# Antibody Fv variants against a DUF2288 protein

The target is a DUF2288 domain-containing protein from Gammaproteobacteria.

Target sequence: MTDETPVPEDTVRSKIVSETAKVGWRELMREFAGGRTLMVHSELDVIEVAYQLHMDNAALVALWLKADEVRPVSDDEAGLWYEGDRLVWASVVKPWVLVQLAE

Starting Fv, numbered sequentially along each chain: VH: QVQLVQSGAEVKKPGASVKVSCRASGYTFTFDTDSWVRQAPGQGLEWMGWIIPVFGFIDYSQKLQGRVTMTTDTSTNTVYMELRTLQSDDTAVYYCARHNGSGSRSDYDYGTNVWGQGTTVTVSS VL: DVVMTQSPLSLPVTLGQPASISCRSSQSLTLSNKITFLNWFQQGPGQSPRRLIYKGSNRDSGVPDRFSGSGSGTDFTLKISRVEAEDVGVYYCMQDLLDPYTFGGGTKVEIK

Folding the sequences together gives this model.
């Protein structure tokens, strides 16, 4: 059953989907060096996380941070991903880039 | 290695305001959630609110809504808590704390929780 | 508000013996993803609080392994396997799932 809600959130989600791409991690080194890359845990939908961050859902984002389900990409994982040029889903919520390994 | 250093003790009269500062040293202030917790003499801990400066998210305890303001100065790595319209039952030690969501340079800093030394605020007529 | 109920309120202990503190919440602190938003703090005499346990069972950095947290849903336990002199103080459970975050009433641990 498709979701046919007429509310603006469907439009925002569609825009987020259109601005989400699979890229090699090496392409994001400027964003990582600037501290703007946020890791999204594999059990979460990166599109949903991007949407809620875009909507300033403070309570849910705080929960994800406390759960370590959303956090800055660590130096260790960035190094490992760089070595293999791992593919990531990258979704931009200015100034942030949300990343999730594409397996 | 991260320390939170709070401003000194204050004595206030009812109706006044107090502004307590909390300065972080050791690490750059990024994704941490900064909370304020108070403890009245001989009592337990009471959460006052939190702020996540990097996202601009703030939440205040509903009990204190309208009387409390939390602000940040990222250039000095300092968080402020101001409590207005003080009454005698606001007498307490006020703590700042930095919770999970570490923006530390260390890859394994997650799960860090650091507290300031406390600021005693006494409200008496 | 989520009510956090601790027992006992006072816990005299013998050095070297185990101790156990209970905490019950008025609603579940465990989400469907199994993450539990329950924390344990210790406050020594005249000291700031210090977190011991987060997410129900994870020890904070630098916390000795004699401390362990367990439980899920609404029932939680902090255990000290062998009490040492520096373990005196007041222990608080705290939930950080729902605003306002709330603490238990505290359990005072003291040496017999």

All structures and effects here are computed rather than measured, and real binding may differ.

## Variant 1

What is the predicted net effect of heavy Thr30→Lys + Phe57→Tyr + His99→Glu on binding? Heavy Phe57, in CDR-H2, rests against target Asp56, Ala58 and Val61; the other two lack steady target contacts.

A predicted net gain. Tyr57 keeps that packing and hydrogen-bonds to target Asp56, Lys30 hydrogen-bonds to the target's Gly35 backbone, and Glu99 makes no steady contact. The new bonds may help, but no replacement can be credited alone. This variant becomes the template.

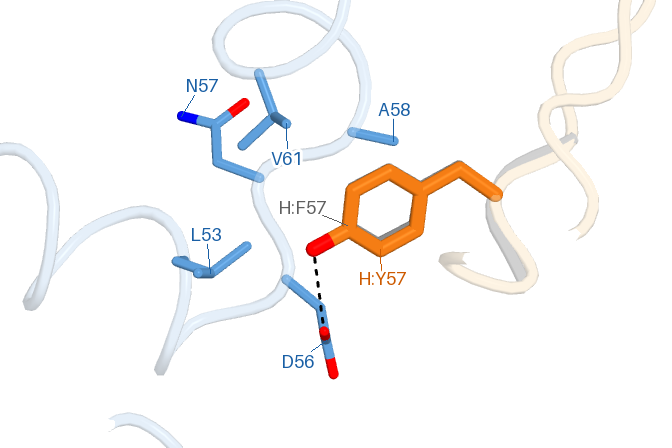
Heavy Phe57→Tyr near target Asp56, Ala58 and Val61, with the old side chain gray, the new one orange and the target blue. Only one of the repeated predictions is pictured each time, with dashes for its possible hydrogen bonds; only those that persist from model to model count as bonds in the text.

## Variant 2

Does heavy Phe31→Trp + heavy Ser102→Gly + light Asp96→Asn weaken or strengthen predicted binding? Heavy Phe31 touches target Leu38, Pro72 and Trp96, and Ser102 touches target Asp68. Light Asp96 lies against target Lys66, hydrogen-bonding through its own backbone.

It weakens predicted binding. Trp31 and Asn96 keep the same partners, but Gly102 loses its contact and light Leu97 leaves target Leu63. The cause cannot be assigned to one replacement.

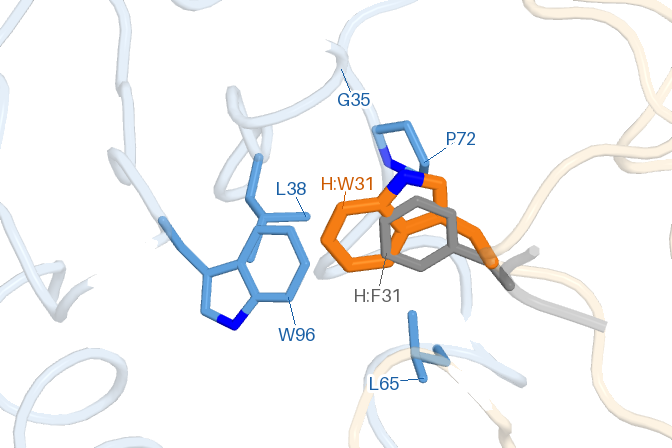
Heavy Phe31→Trp beside target Leu38, Pro72 and Trp96.

## Variant 3

Does heavy Tyr57→Asn + light Lys55→Met + light Asp96→Gln give better predicted affinity than the template? Heavy Tyr57 covers target Asp56, Ala58 and Val61. Light Lys55 touches target Ala67 and bonds to the backbone of Lys66, which light Asp96 also holds.

No, predicted affinity is far poorer, and no reliable binding arrangement emerges. Losing the aromatic ring at heavy 57 is a plausible cause, though the light replacements may contribute.

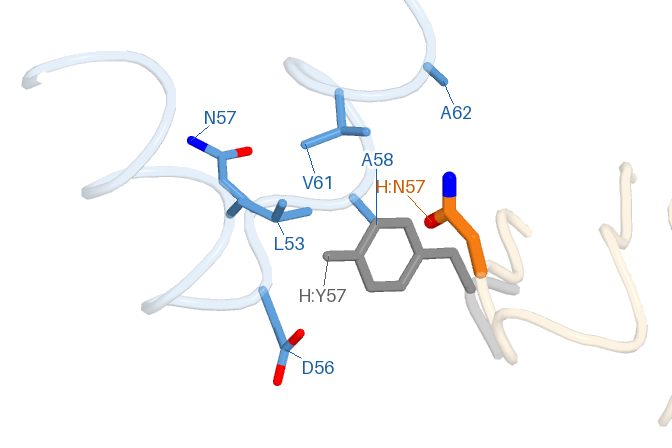
Heavy Tyr57→Asn, laid onto the template's pose, near target Asp56, Ala58 and Val61.

## Variant 4

Does light Leu97→Arg compromise predicted binding relative to the template? This CDR-L3 leucine sits against target Leu63.

Yes, predicted binding suffers. Arg97 only grazes Leu63, and heavy Phe29 and Ser102 lose their contacts with target Pro72 and Asp68. A charged side chain probably suits this hydrophobic spot poorly.

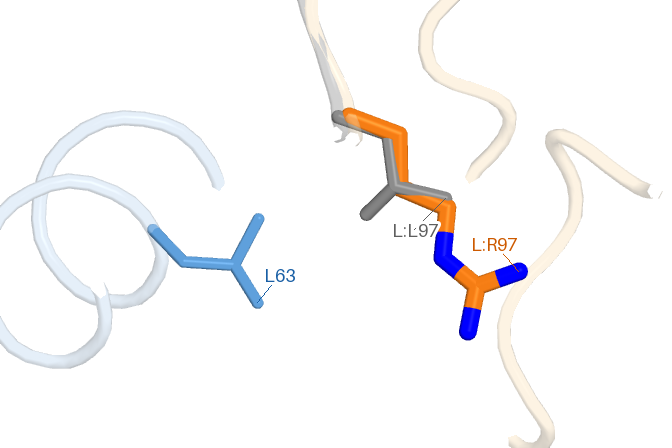
Light Leu97→Arg beside target Leu63.

## Variant 5

Does light Lys55→Tyr reduce predicted binding? This CDR-L2 lysine touches target Ala67 and hydrogen-bonds to the target's Lys66 backbone.

No, predicted binding increases. Tyr55 hydrogen-bonds to the backbones of both residues and still packs against Ala67, although heavy Ser102 leaves target Asp68. A rigid ring with a hydroxyl seems to fit this helix end better than a flexible lysine. This variant becomes the template.

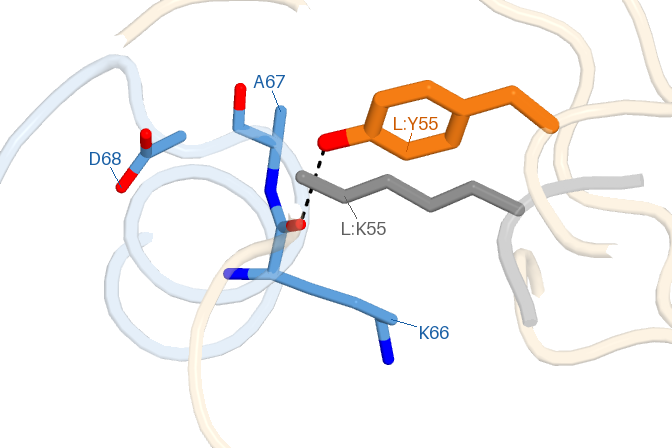
Light Lys55→Tyr near target Lys66, Ala67 and Asp68.

## Variant 6

What is the predicted net effect of heavy Gly101→Val + light Tyr55→Asp + light Asp96→Leu? Heavy Gly101 skims target Leu65, Lys66 and Asp68. Light Tyr55 holds target Lys66 and Ala67, and light Asp96 also holds Lys66.

A large predicted loss, leaving no dependable model of the complex. Asp55 gives up the ring and would bring negative charge near target Asp68, but any of the three replacements could be responsible.

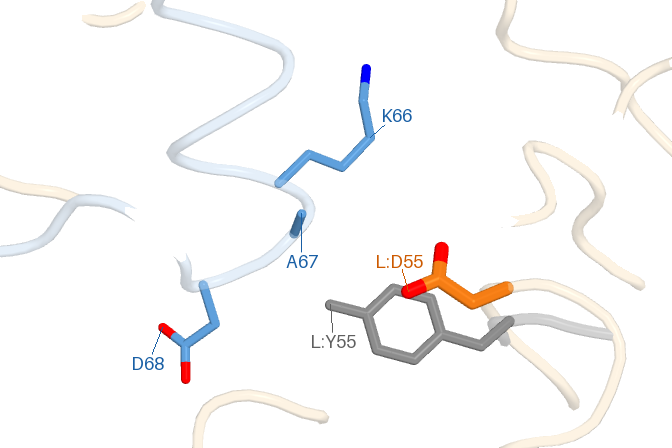
Light Tyr55→Asp, laid onto the template's pose, near target Lys66, Ala67 and Asp68.

## Variant 7

Does heavy Phe29→Tyr weaken or strengthen predicted binding? In the current template, this CDR-H1 residue has no steady target contact.

It weakens predicted binding. Tyr29 just brushes target Pro72, and the contacts do not explain the decline.

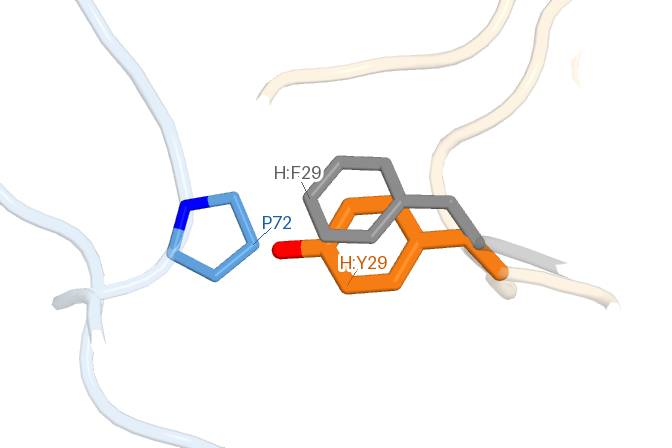
Heavy Phe29→Tyr near target Pro72.

## Variant 8

Does heavy Tyr57→Phe + heavy Gly101→Pro + light Asp96→Asn improve predicted affinity? Heavy Tyr57 both packs and hydrogen-bonds at target Asp56, heavy Gly101 skims target Leu65, Lys66 and Asp68, and light Asp96 holds target Lys66.

No, predicted affinity is about equal. Phe57 keeps the packing without the hydrogen bond, Pro101 grazes target Arg71, and Asn96 retains the backbone bond. Light Leu31 takes over from Leu97 at target Leu63, and heavy Ser102 regains target Asp68. The hydroxyl at heavy 57 may be dispensable, unless these changes mask its loss. The template stays.

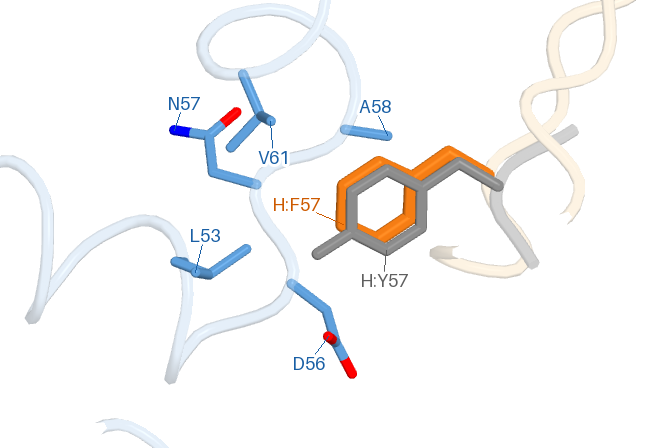
Heavy Tyr57→Phe beside target Asp56, Ala58 and Val61.

## Variant 9

Does heavy Tyr57→Gly compromise predicted binding? The tyrosine lies across target Asp56, Ala58 and Val61 and hydrogen-bonds to Asp56.

Yes, predicted binding falls sharply, and the Fv can no longer be placed with confidence. Together with variants 3 and 8, this single replacement suggests that the ring is an anchor. Glycine may also loosen the loop.

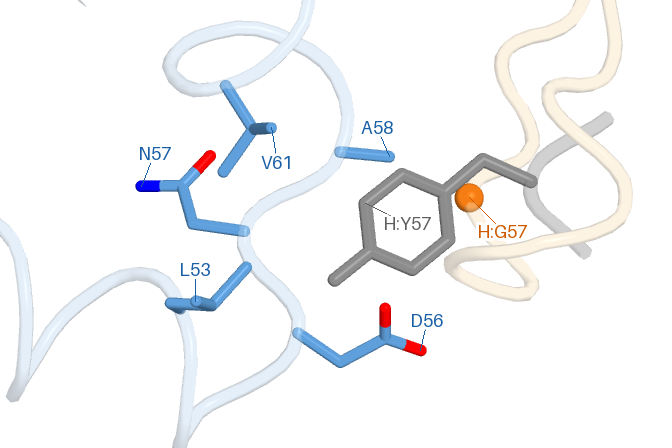
Heavy Tyr57→Gly, with target Asp56, Ala58 and Val61.

## Variant 10

Does heavy Phe31→Leu + Ser102→His + Arg105→His reduce predicted binding? Heavy Phe31 packs against target Leu38, Pro72 and Trp96. In CDR-H3, Ser102 skims target Lys66 and Asp68, and Arg105 forms salt bridges with target Glu43 and Glu69.

Yes, predicted binding drops greatly. The Fv shifts, none of the new residues makes steady contact, and heavy Lys30 and light Asn33 lose their hydrogen bonds to the target. The missing ring, the missing positive charge or both may be at fault.

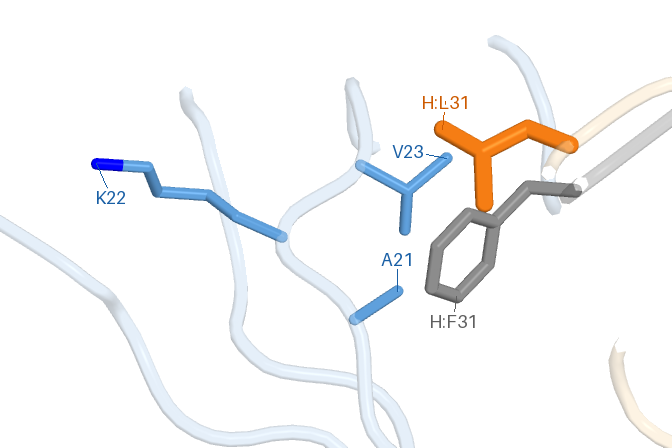
Heavy Phe31→Leu, with the old binder laid onto the new pose, near target Ala21, Lys22 and Val23.

## Variant 11

What is the predicted net effect of light Leu31→Phe? This CDR-L1 leucine only just reaches target Leu63.

A predicted net gain. Phe31 spreads across target Leu60, Leu63, Trp64 and Ala67, so the larger ring probably buries a hydrophobic helix face that leucine leaves open. The Fv shifts: light Asp96 gains a salt bridge with target Lys66, while light Asn33 loses its bond to target Glu69. This variant becomes the template.

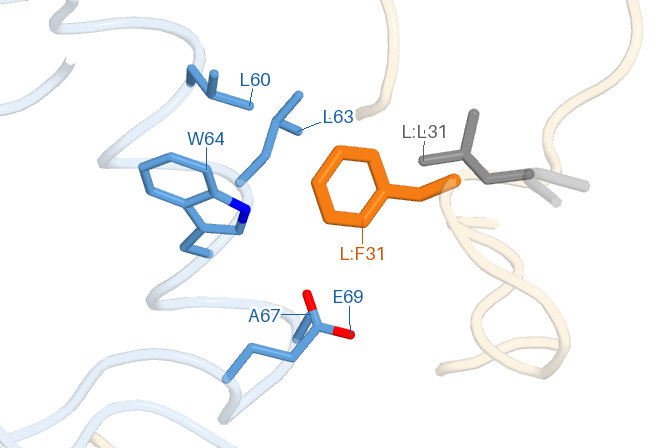
Light Leu31→Phe against target Leu60, Leu63, Trp64 and Ala67.

## Variant 12

Does heavy Phe29→Tyr weaken or strengthen predicted binding in this template? Heavy Phe29 now rests on target Pro72.

Neither; predicted binding is steady, although Tyr29 makes no lasting contact. The Pro72 contact appears to matter little here. The hydroxyl brings no gain in either setting, and the template stays.

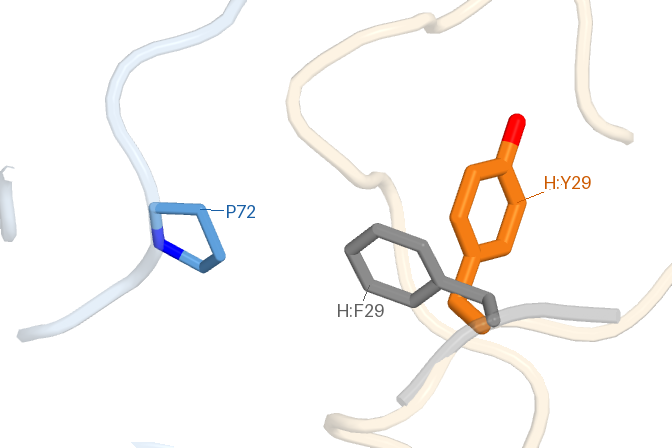
Heavy Phe29→Tyr near target Pro72.

## Variant 13

Does heavy Phe55→Trp give better predicted affinity than the template? This CDR-H2 ring nestles among target Leu38, Leu53, Val61, Leu65 and Trp96.

No, predicted affinity is poorer. Trp55 keeps Leu53, Val61 and Trp96 but loses Leu38 and Leu65. The bulkier indole probably cannot settle as fully into this pocket.

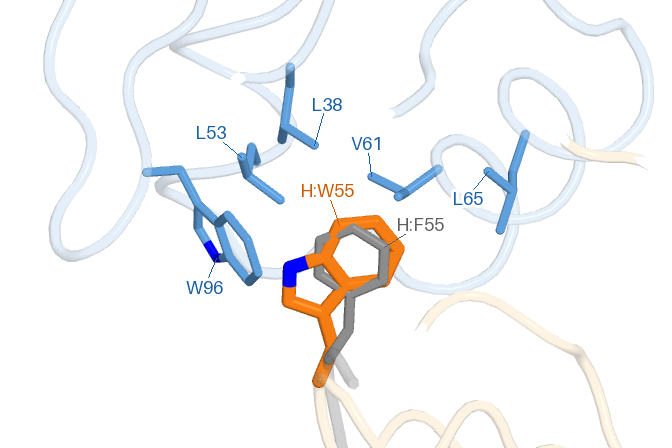
Heavy Phe55→Trp with target Leu38, Leu53, Val61, Leu65 and Trp96.

## Variant 14

Does light Phe37→Tyr compromise predicted binding? This CDR-L1 residue packs against target Leu63, Lys66 and Ala67.

Yes, predicted binding declines. Tyr37 loses Ala67, and light Phe31 slips off target Trp64 and Ala67. Light Asn33 regains its bond to target Glu69, but apparently this cannot compensate. The added hydroxyl may disturb closely fitted hydrophobic packing.

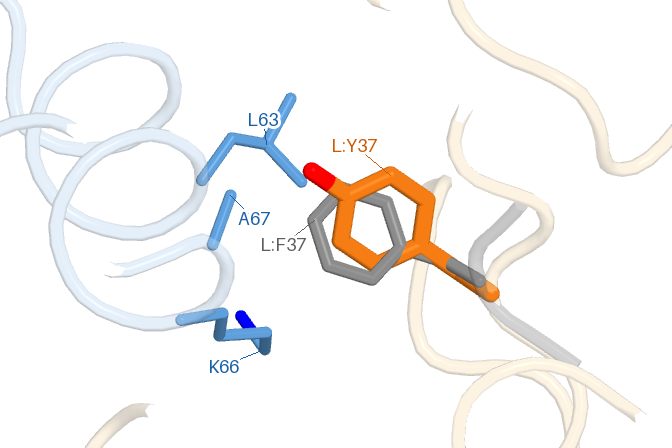
Light Phe37→Tyr beside target Leu63, Lys66 and Ala67.

## Variant 15

Does heavy Gly103→Asn reduce predicted binding? This CDR-H3 glycine lies at the fringe of target Asp68, Arg71 and Ser74.

No, predicted binding holds. Asn103 makes no steady contact, which suggests that this position contributes little. The template stays.

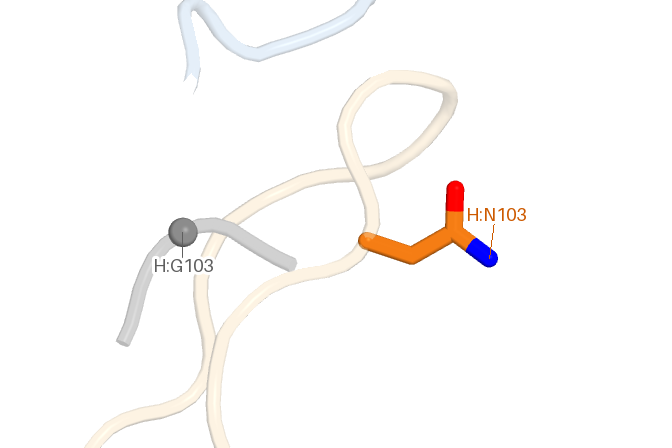
Heavy Gly103→Asn, with the old binder laid onto the new pose and no target residue close enough to draw.

## What this target wants from a binder

Variant 11 is the best overall, with a confidently modelled interface and far better predicted binding than the start. It carries heavy Thr30→Lys + Phe57→Tyr + His99→Glu and light Leu31→Phe + Lys55→Tyr.

Final sequence: VH: QVQLVQSGAEVKKPGASVKVSCRASGYTFKFDTDSWVRQAPGQGLEWMGWIIPVFGYIDYSQKLQGRVTMTTDTSTNTVYMELRTLQSDDTAVYYCARENGSGSRSDYDYGTNVWGQGTTVTVSS VL: DVVMTQSPLSLPVTLGQPASISCRSSQSLTFSNKITFLNWFQQGPGQSPRRLIYYGSNRDSGVPDRFSGSGSGTDFTLKISRVEAEDVGVYYCMQDLLDPYTFGGGTKVEIK

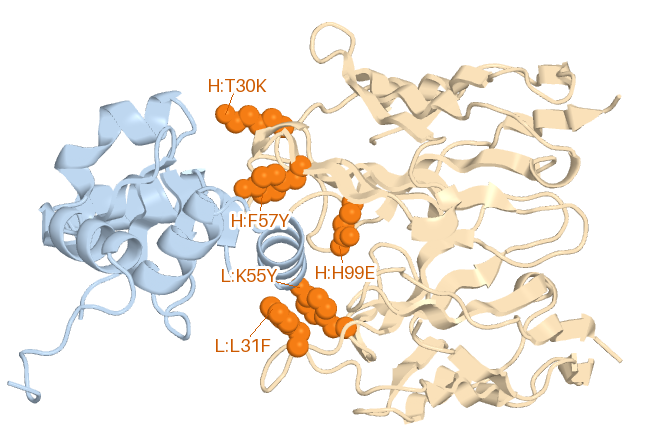
The final complex, with the target pale blue, the binder pale orange and side chains that differ from the start as orange spheres.

The predictions favor well-fitted aromatic rings along the target helix from Ala58 to Ala67 and the neighboring patch around Leu38 and Trp96. On the heavy chain, that means Phe55 in the hydrophobic pocket, a ring at 57 over target Ala58 and Val61, and probably Phe31 against target Pro72 and Trp96. On the light chain, they favor Phe31, Phe37 and Leu97 around target Leu63, with Tyr55 bonding to the backbone at the helix end. Light Asp96 and Tyr101 supply polar partners for target Lys66.

They disfavor stripping the ring from heavy 57, enlarging heavy Phe55 to tryptophan, adding a hydroxyl to light Phe37 and placing arginine at light 97. The replacements tried at the fringe positions heavy 29 and 103 offer no predicted gain.